How does a small protein grip a surface where greasy side chains lie among arginines and lysines? It has to cover hydrophobic groups without leaving the neighbouring charges stripped of water and short of partners. The target here is an HTH MarR-type domain-containing protein from Enterococcus, and the binder is a 115-residue nanobody. All structures and binding changes described are computational predictions, not laboratory observations.

Target sequence: MEPVKTNEDNLSENIYQANLVQQEFIETRLKKIGLTSHQARALNYISRYPGVIQKKIANYLGKQDATITNILKTLEKKDYIYREIPKNNERQKNLFLTEKGEESIKQIRLIFQDLEAQLTQELEAEEQLLLKKLLKKIQ

Starting nanobody: QVQLQESGGGLVQPGGSLRLSCAASGSILSFYDTGWYRQPPGKQREWVATIPDNGKIKYADSVKGRFAISRDNAKNTVYLQMNDLKPEDTAVYYCNAGGPWYSSWGQGTQVTVSS

Predicted structure:
């Protein structure tokens, strides 16, 4: 249960509310294309690093191996990724995007382009740059 | 949206050097984990080097000691100095500004190492 918002307009509450709006947008749009947030992040990582192994994805997402195994099994079952065994290491499976996986990357990119446009439509270019700098300072 | 433009590719003999540039506009490049990738003929794109927003520069084993990535914040540009080039370094080289959900790619610059 979240506390009732008061008349207080502090920085932490504004960041929290902005994050809720962003998360809802992301999750709603990804659901429409059949993906969860973790699935989308895994696909993006494989797009950047074709041939990556599962352990690298687990480290990147900060998830246990069992959780990543389930994410990747689902993506493979849905034909977003495929695995290859390298000549020199039959225990290692290298991960690649399928054509469907590559198409999903384009859809994910469009979702975030729309999100960025929505977040910044009332901001001047100078304000956008300043906001990015300030948010990085407090991370 | 950050826009990336690579330059500096070309034809070079084995053992030669090239310096690639990735100029950014529309955002500050140092806010990203910026990297160089390459796609050899008939192969998948592979990672080469990363200069992170915060943290340590990393290289693929195949280029370690021969390539150096750097950033010039005043010019909003990331560089890849490639020394002791080998025929297997032949590829289209791409710059990437990466985030957790999506990344931006340049259009690429061709590097050909031929005897």

Numbering is sequential along each chain, not by an antibody scheme. Each variant is compared with the template, the best design so far.

For binding to the target, I28Q+F31K+N96R is predicted to be harmful. In the template, I28 and F31 of CDR1 lie against target L129, F31 also meets three lysines, and N96 hydrogen-bonds to target R48. The variant cannot be placed reliably, but lost hydrophobic surface and added positive charge are both plausible costs.

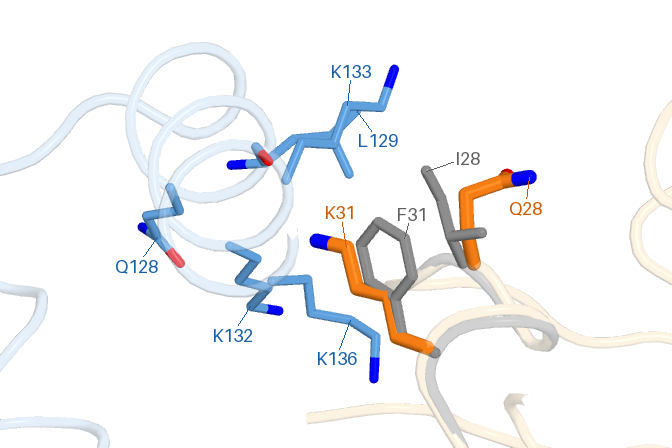
F31K and I28Q on the template's pose near target L129, K132, K133 and K136, with old side chains gray, new ones orange and target residues blue. The close-ups each come from a single predicted structure, whose polar contacts are dashed; the discussion ignores those that don't recur across predictions.

As a result of D53N+Y102I, predicted affinity is gained, and this variant becomes the template. In CDR2, N53 only grazes target K136, with which D53 formed a salt bridge. In CDR3, I102 keeps tyrosine's contacts with target R109 and F112 and adds I108. Extra hydrophobic contact may outweigh the lost bridge, though neither replacement is tested alone.

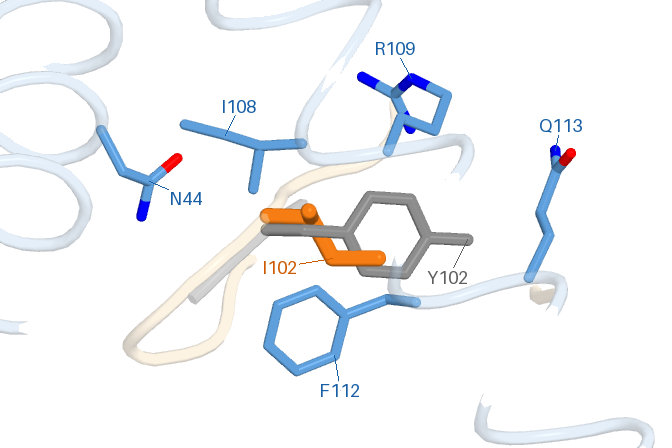
Y102I beside target I108, R109 and F112.

With W101Y+I102Y+S103D, the binder is expected to rank above the template. Y101 retains tryptophan's contacts with target I26, S37, A40, R41 and F112 and adds L30, while the restored Y102 gives up target I108. D103 gains a hydrogen bond to target N44 and a salt bridge with R48, which loses its hydrogen bonds to binder D33, Y37 and N96. Better pocket fit and charge pairing could both contribute. All three replacements carry forward.

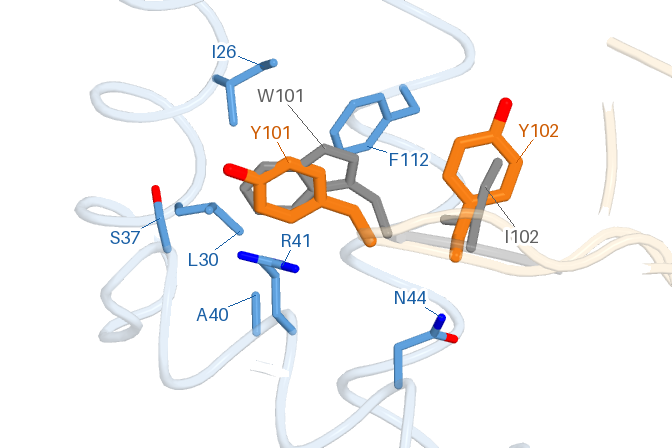
W101Y and I102Y among target I26, L30, S37, R41 and F112.

Variant G98S+Y102K has sharply decreased computed affinity. Template G98 just brushes target R48, and Y102 rests against target R109 and F112. No dependable arrangement emerges for the variant. Lysine may be repelled by R109, or serine may disturb the loop.

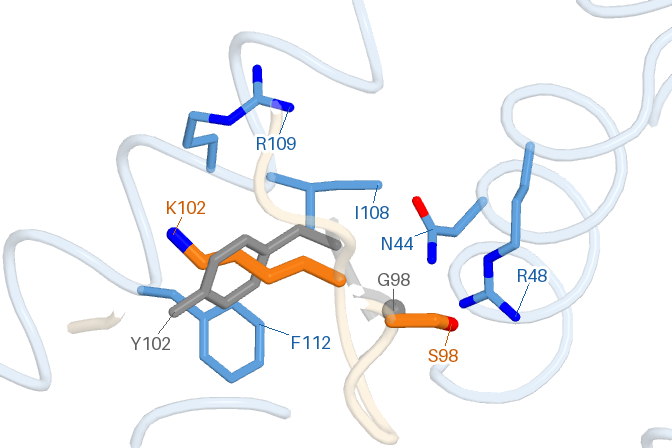
Y102K and G98S on the template's pose, near target R48, R109 and F112.

With Y101L+D103R, the modelled binder appears to bind far less tightly, and its position is uncertain. Leucine removes the aromatic ring from the pocket around target I26 and F112. Arginine puts a positive charge where aspartate paired with target R48. Either could account for the loss.

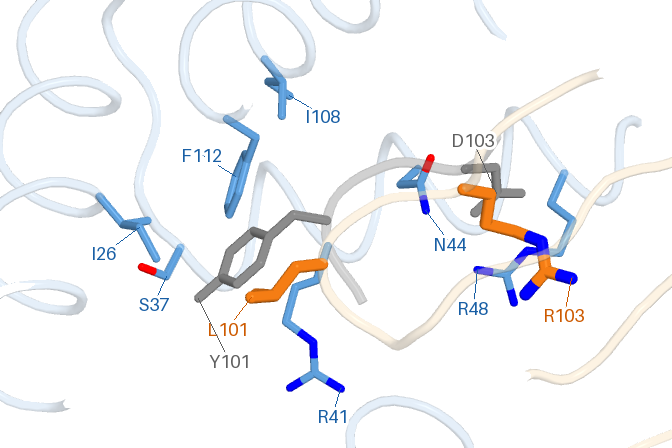
Y101L and D103R on the template's pose, with target I26, R41, R48 and F112.

The model suggests that G26M leaves affinity lower than before. Glycine makes only glancing contact with target K132, and methionine finds no lasting partner. So small a contact change does not readily explain the loss.

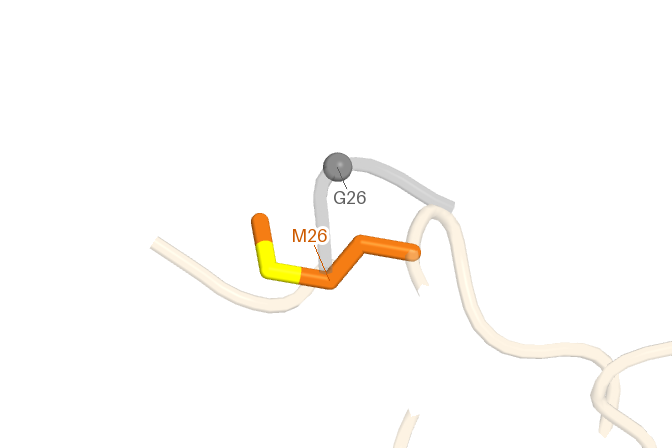
G26M with the old binder laid onto the new pose and no target residue close enough to draw.

For binding, F31Y+G99S+P100V is predicted to be very harmful. Template F31 lies against target K133 and K136, the G99 backbone hydrogen-bonds to target N44 and R48, and P100 skims target R41, N44 and Y60. The new contacts cannot be assigned. Removing proline might loosen CDR3, but the three effects are inseparable.

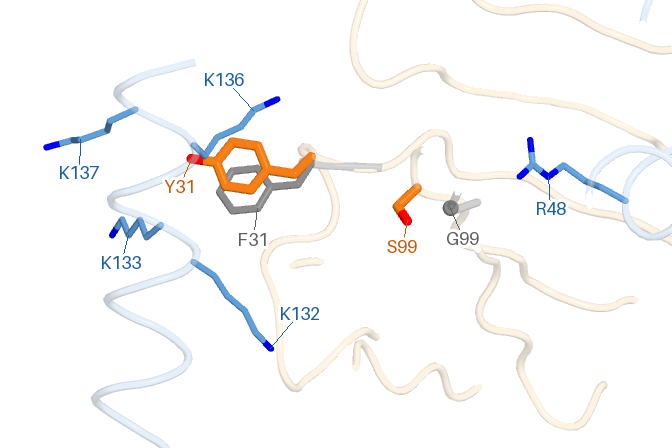
F31Y and G99S on the template's pose, near target R48, K133 and K136.

As a result of Y102L+D103T, much predicted affinity is lost. L102 still meets target R109 and F112 and adds I108. T103 hydrogen-bonds to target N44 and touches R48, but both the salt bridge and the backbone hydrogen bond to R109 disappear. Since packing is largely retained, losing the carboxylate is an attractive explanation, although losing the ring at 102 may also matter.

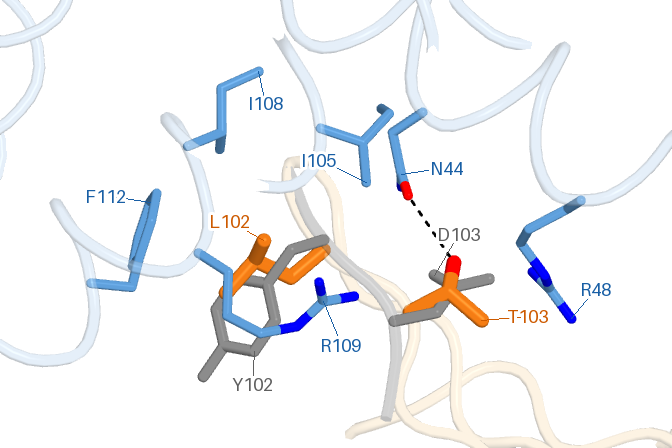
D103T and Y102L beside target N44, R48, I108, R109 and F112.

With G26K+Y102F+D103G, the binder is expected to rank far below the template. Its placement is unresolved, so only the old contacts offer clues. Glycine removes the acid that paired with target R48, and lysine brings like charge near target K132. Phenylalanine, which loses just a hydroxyl, is chemically the mildest change.

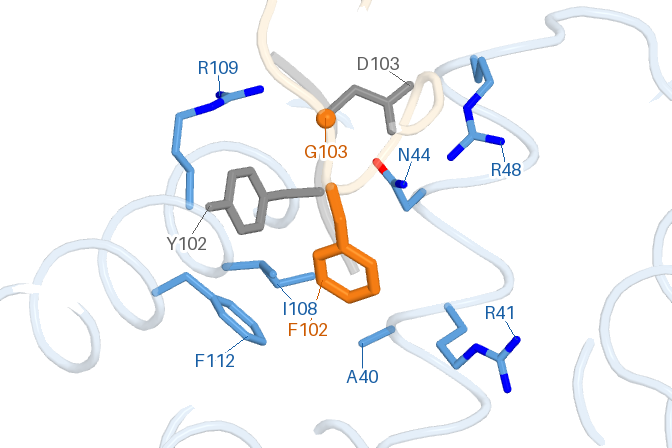
Y102F and D103G on the template's pose, near target N44, R48, R109 and F112.

Variant G99Q has increased computed affinity and becomes the template. Q99 keeps glycine's backbone hydrogen bonds to target N44 and R48, and neighbouring P100 now settles against target R41. Here a single replacement earns the credit. Its side chain adds no evident target contact, so the benefit may come from restraining the loop in a useful shape.

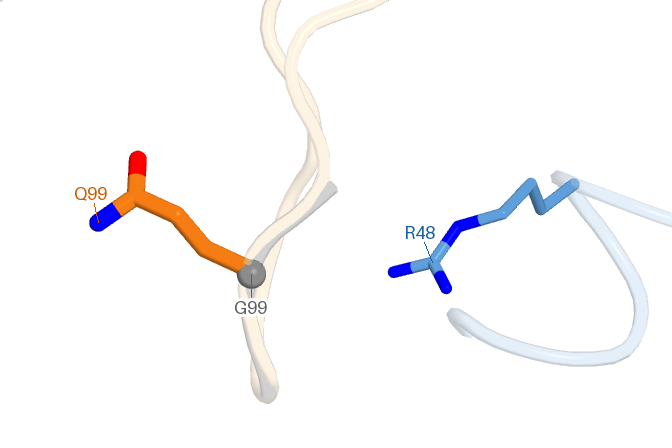
G99Q beside target R48.

With G98D+Y101L+Y102L+D103Q, the modelled binder appears to bind much less tightly and has no trustworthy docking position. Both aromatic rings that met target F112 are gone, and neutral glutamine cannot form the salt bridge with target R48. The new acid at 98 apparently does not compensate.

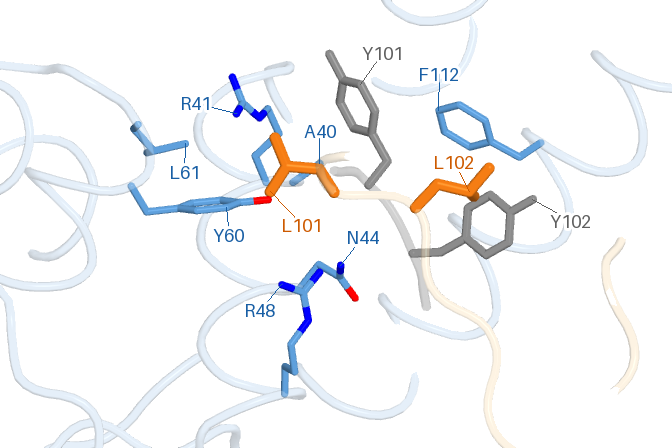
Y101L and Y102L on the template's pose, among target A40, R41, N44 and F112.

The model suggests that N54S leaves affinity about where it was. Neither asparagine nor serine makes persistent contact with the target from this CDR2 position, which fits the neutral result. The template keeps N54.

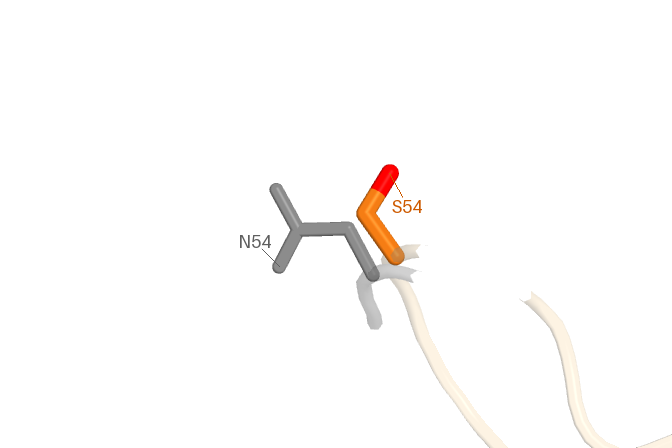
N54S, with no target residue near enough to draw.

For binding, F31H+P100R+Y102W+D103P is predicted to be severely harmful. Template F31 lies against target K132 and K136, and P100 against target R41. The variant's geometry is uncertain, but arginine may repel R41, and tryptophan may crowd target R109 and F112. Proline at 103 removes both the negative charge and a backbone hydrogen-bond donor.

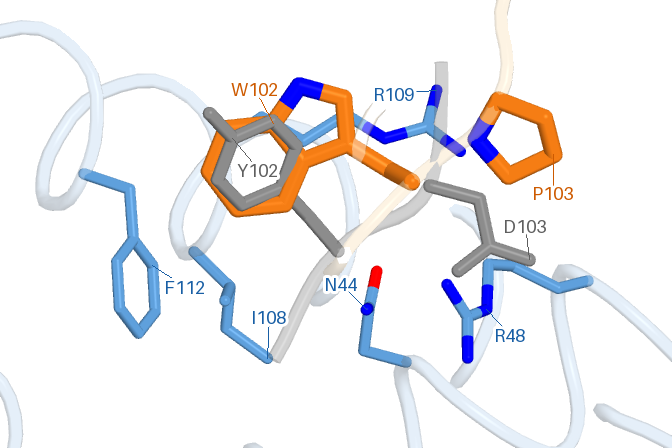
Y102W and D103P near target N44, R48, R109 and F112.

As a result of G26D+I28Y+S30D+G98A, predicted affinity is gained, and all four replacements enter the template. D26 makes a backbone hydrogen bond to target K132. Y28 rests against target K136, whereas I28 only brushed L129 and K133. D30 and A98, like their predecessors, scarcely reach target K136 and R48, respectively. Binder F31 loses its packing with K132, and binder N53 a hydrogen bond to K136. Two added acids plausibly suit this lysine-rich patch even without salt bridges, but no replacement is isolated.

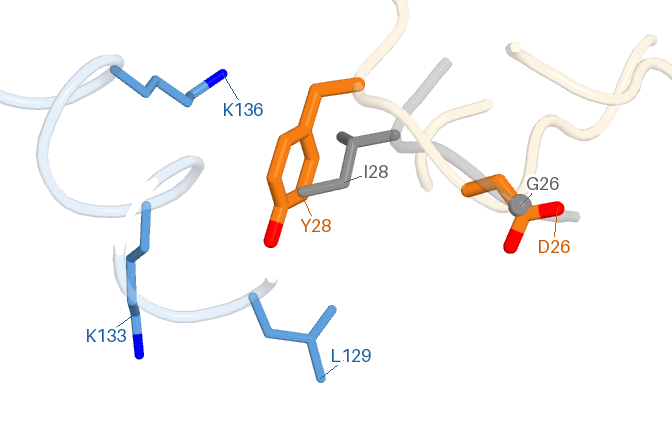
I28Y and G26D beside target L129, K133 and K136.

With D26R+F31D+N96R, the binder is expected to rank far below the template and cannot be positioned with confidence. D26 was bonded to target K132 and N96 lay near target R48, so both arginines may face repulsion. F31 only grazed target K136 and Q139, and the effect of replacing it is unclear.

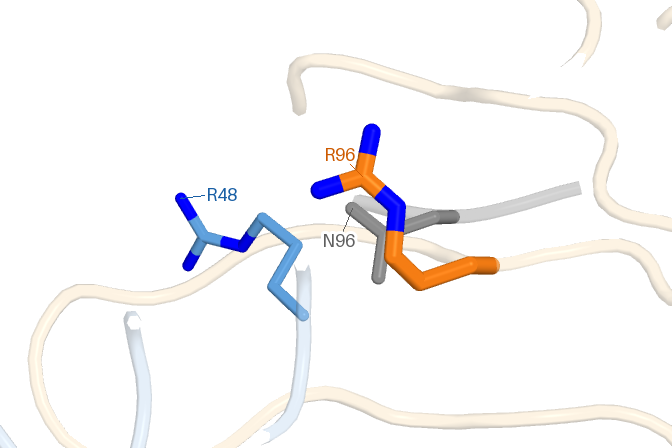
N96R beside target R48.

The best design overall is the starting nanobody with G26D+I28Y+S30D+D53N+G98A+G99Q+W101Y+S103D. It is predicted to bind far better than the start, through a confidently modelled interface.

Final sequence: QVQLQESGGGLVQPGGSLRLSCAASDSYLDFYDTGWYRQPPGKQREWVATIPNNGKIKYADSVKGRFAISRDNAKNTVYLQMNDLKPEDTAVYYCNAAQPYYDSWGQGTQVTVSS

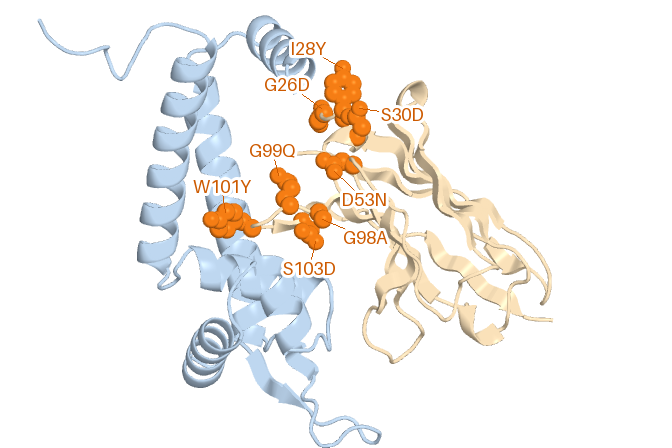
The final complex, with the target pale blue, the binder pale orange and side chains that differ from the start as orange spheres.

The predictions favor an interface centred on binder positions 99 to 103. Tyrosine at 101 fits among target I26, L30, A40, R41 and F112 while hydrogen-bonding to S37. Position 102 suits tyrosine, or possibly isoleucine, against target R109 and F112. Aspartate at 103 pairs with target R48 and N44. Every variant that removes it fares far worse, although none removes it alone. Glutamine is preferred to glycine at 99, with proline at 100 lying against target R41.

Around this core, the favored design presents acids and a tyrosine from CDR1 to target K132 and K136. It also keeps framework Y37 and W47 against target Y49, although those positions are untested. The predictions argue against replacing both CDR3 tyrosines with aliphatic residues, giving up the acid at 103, or bringing lysine or arginine to this already positive surface.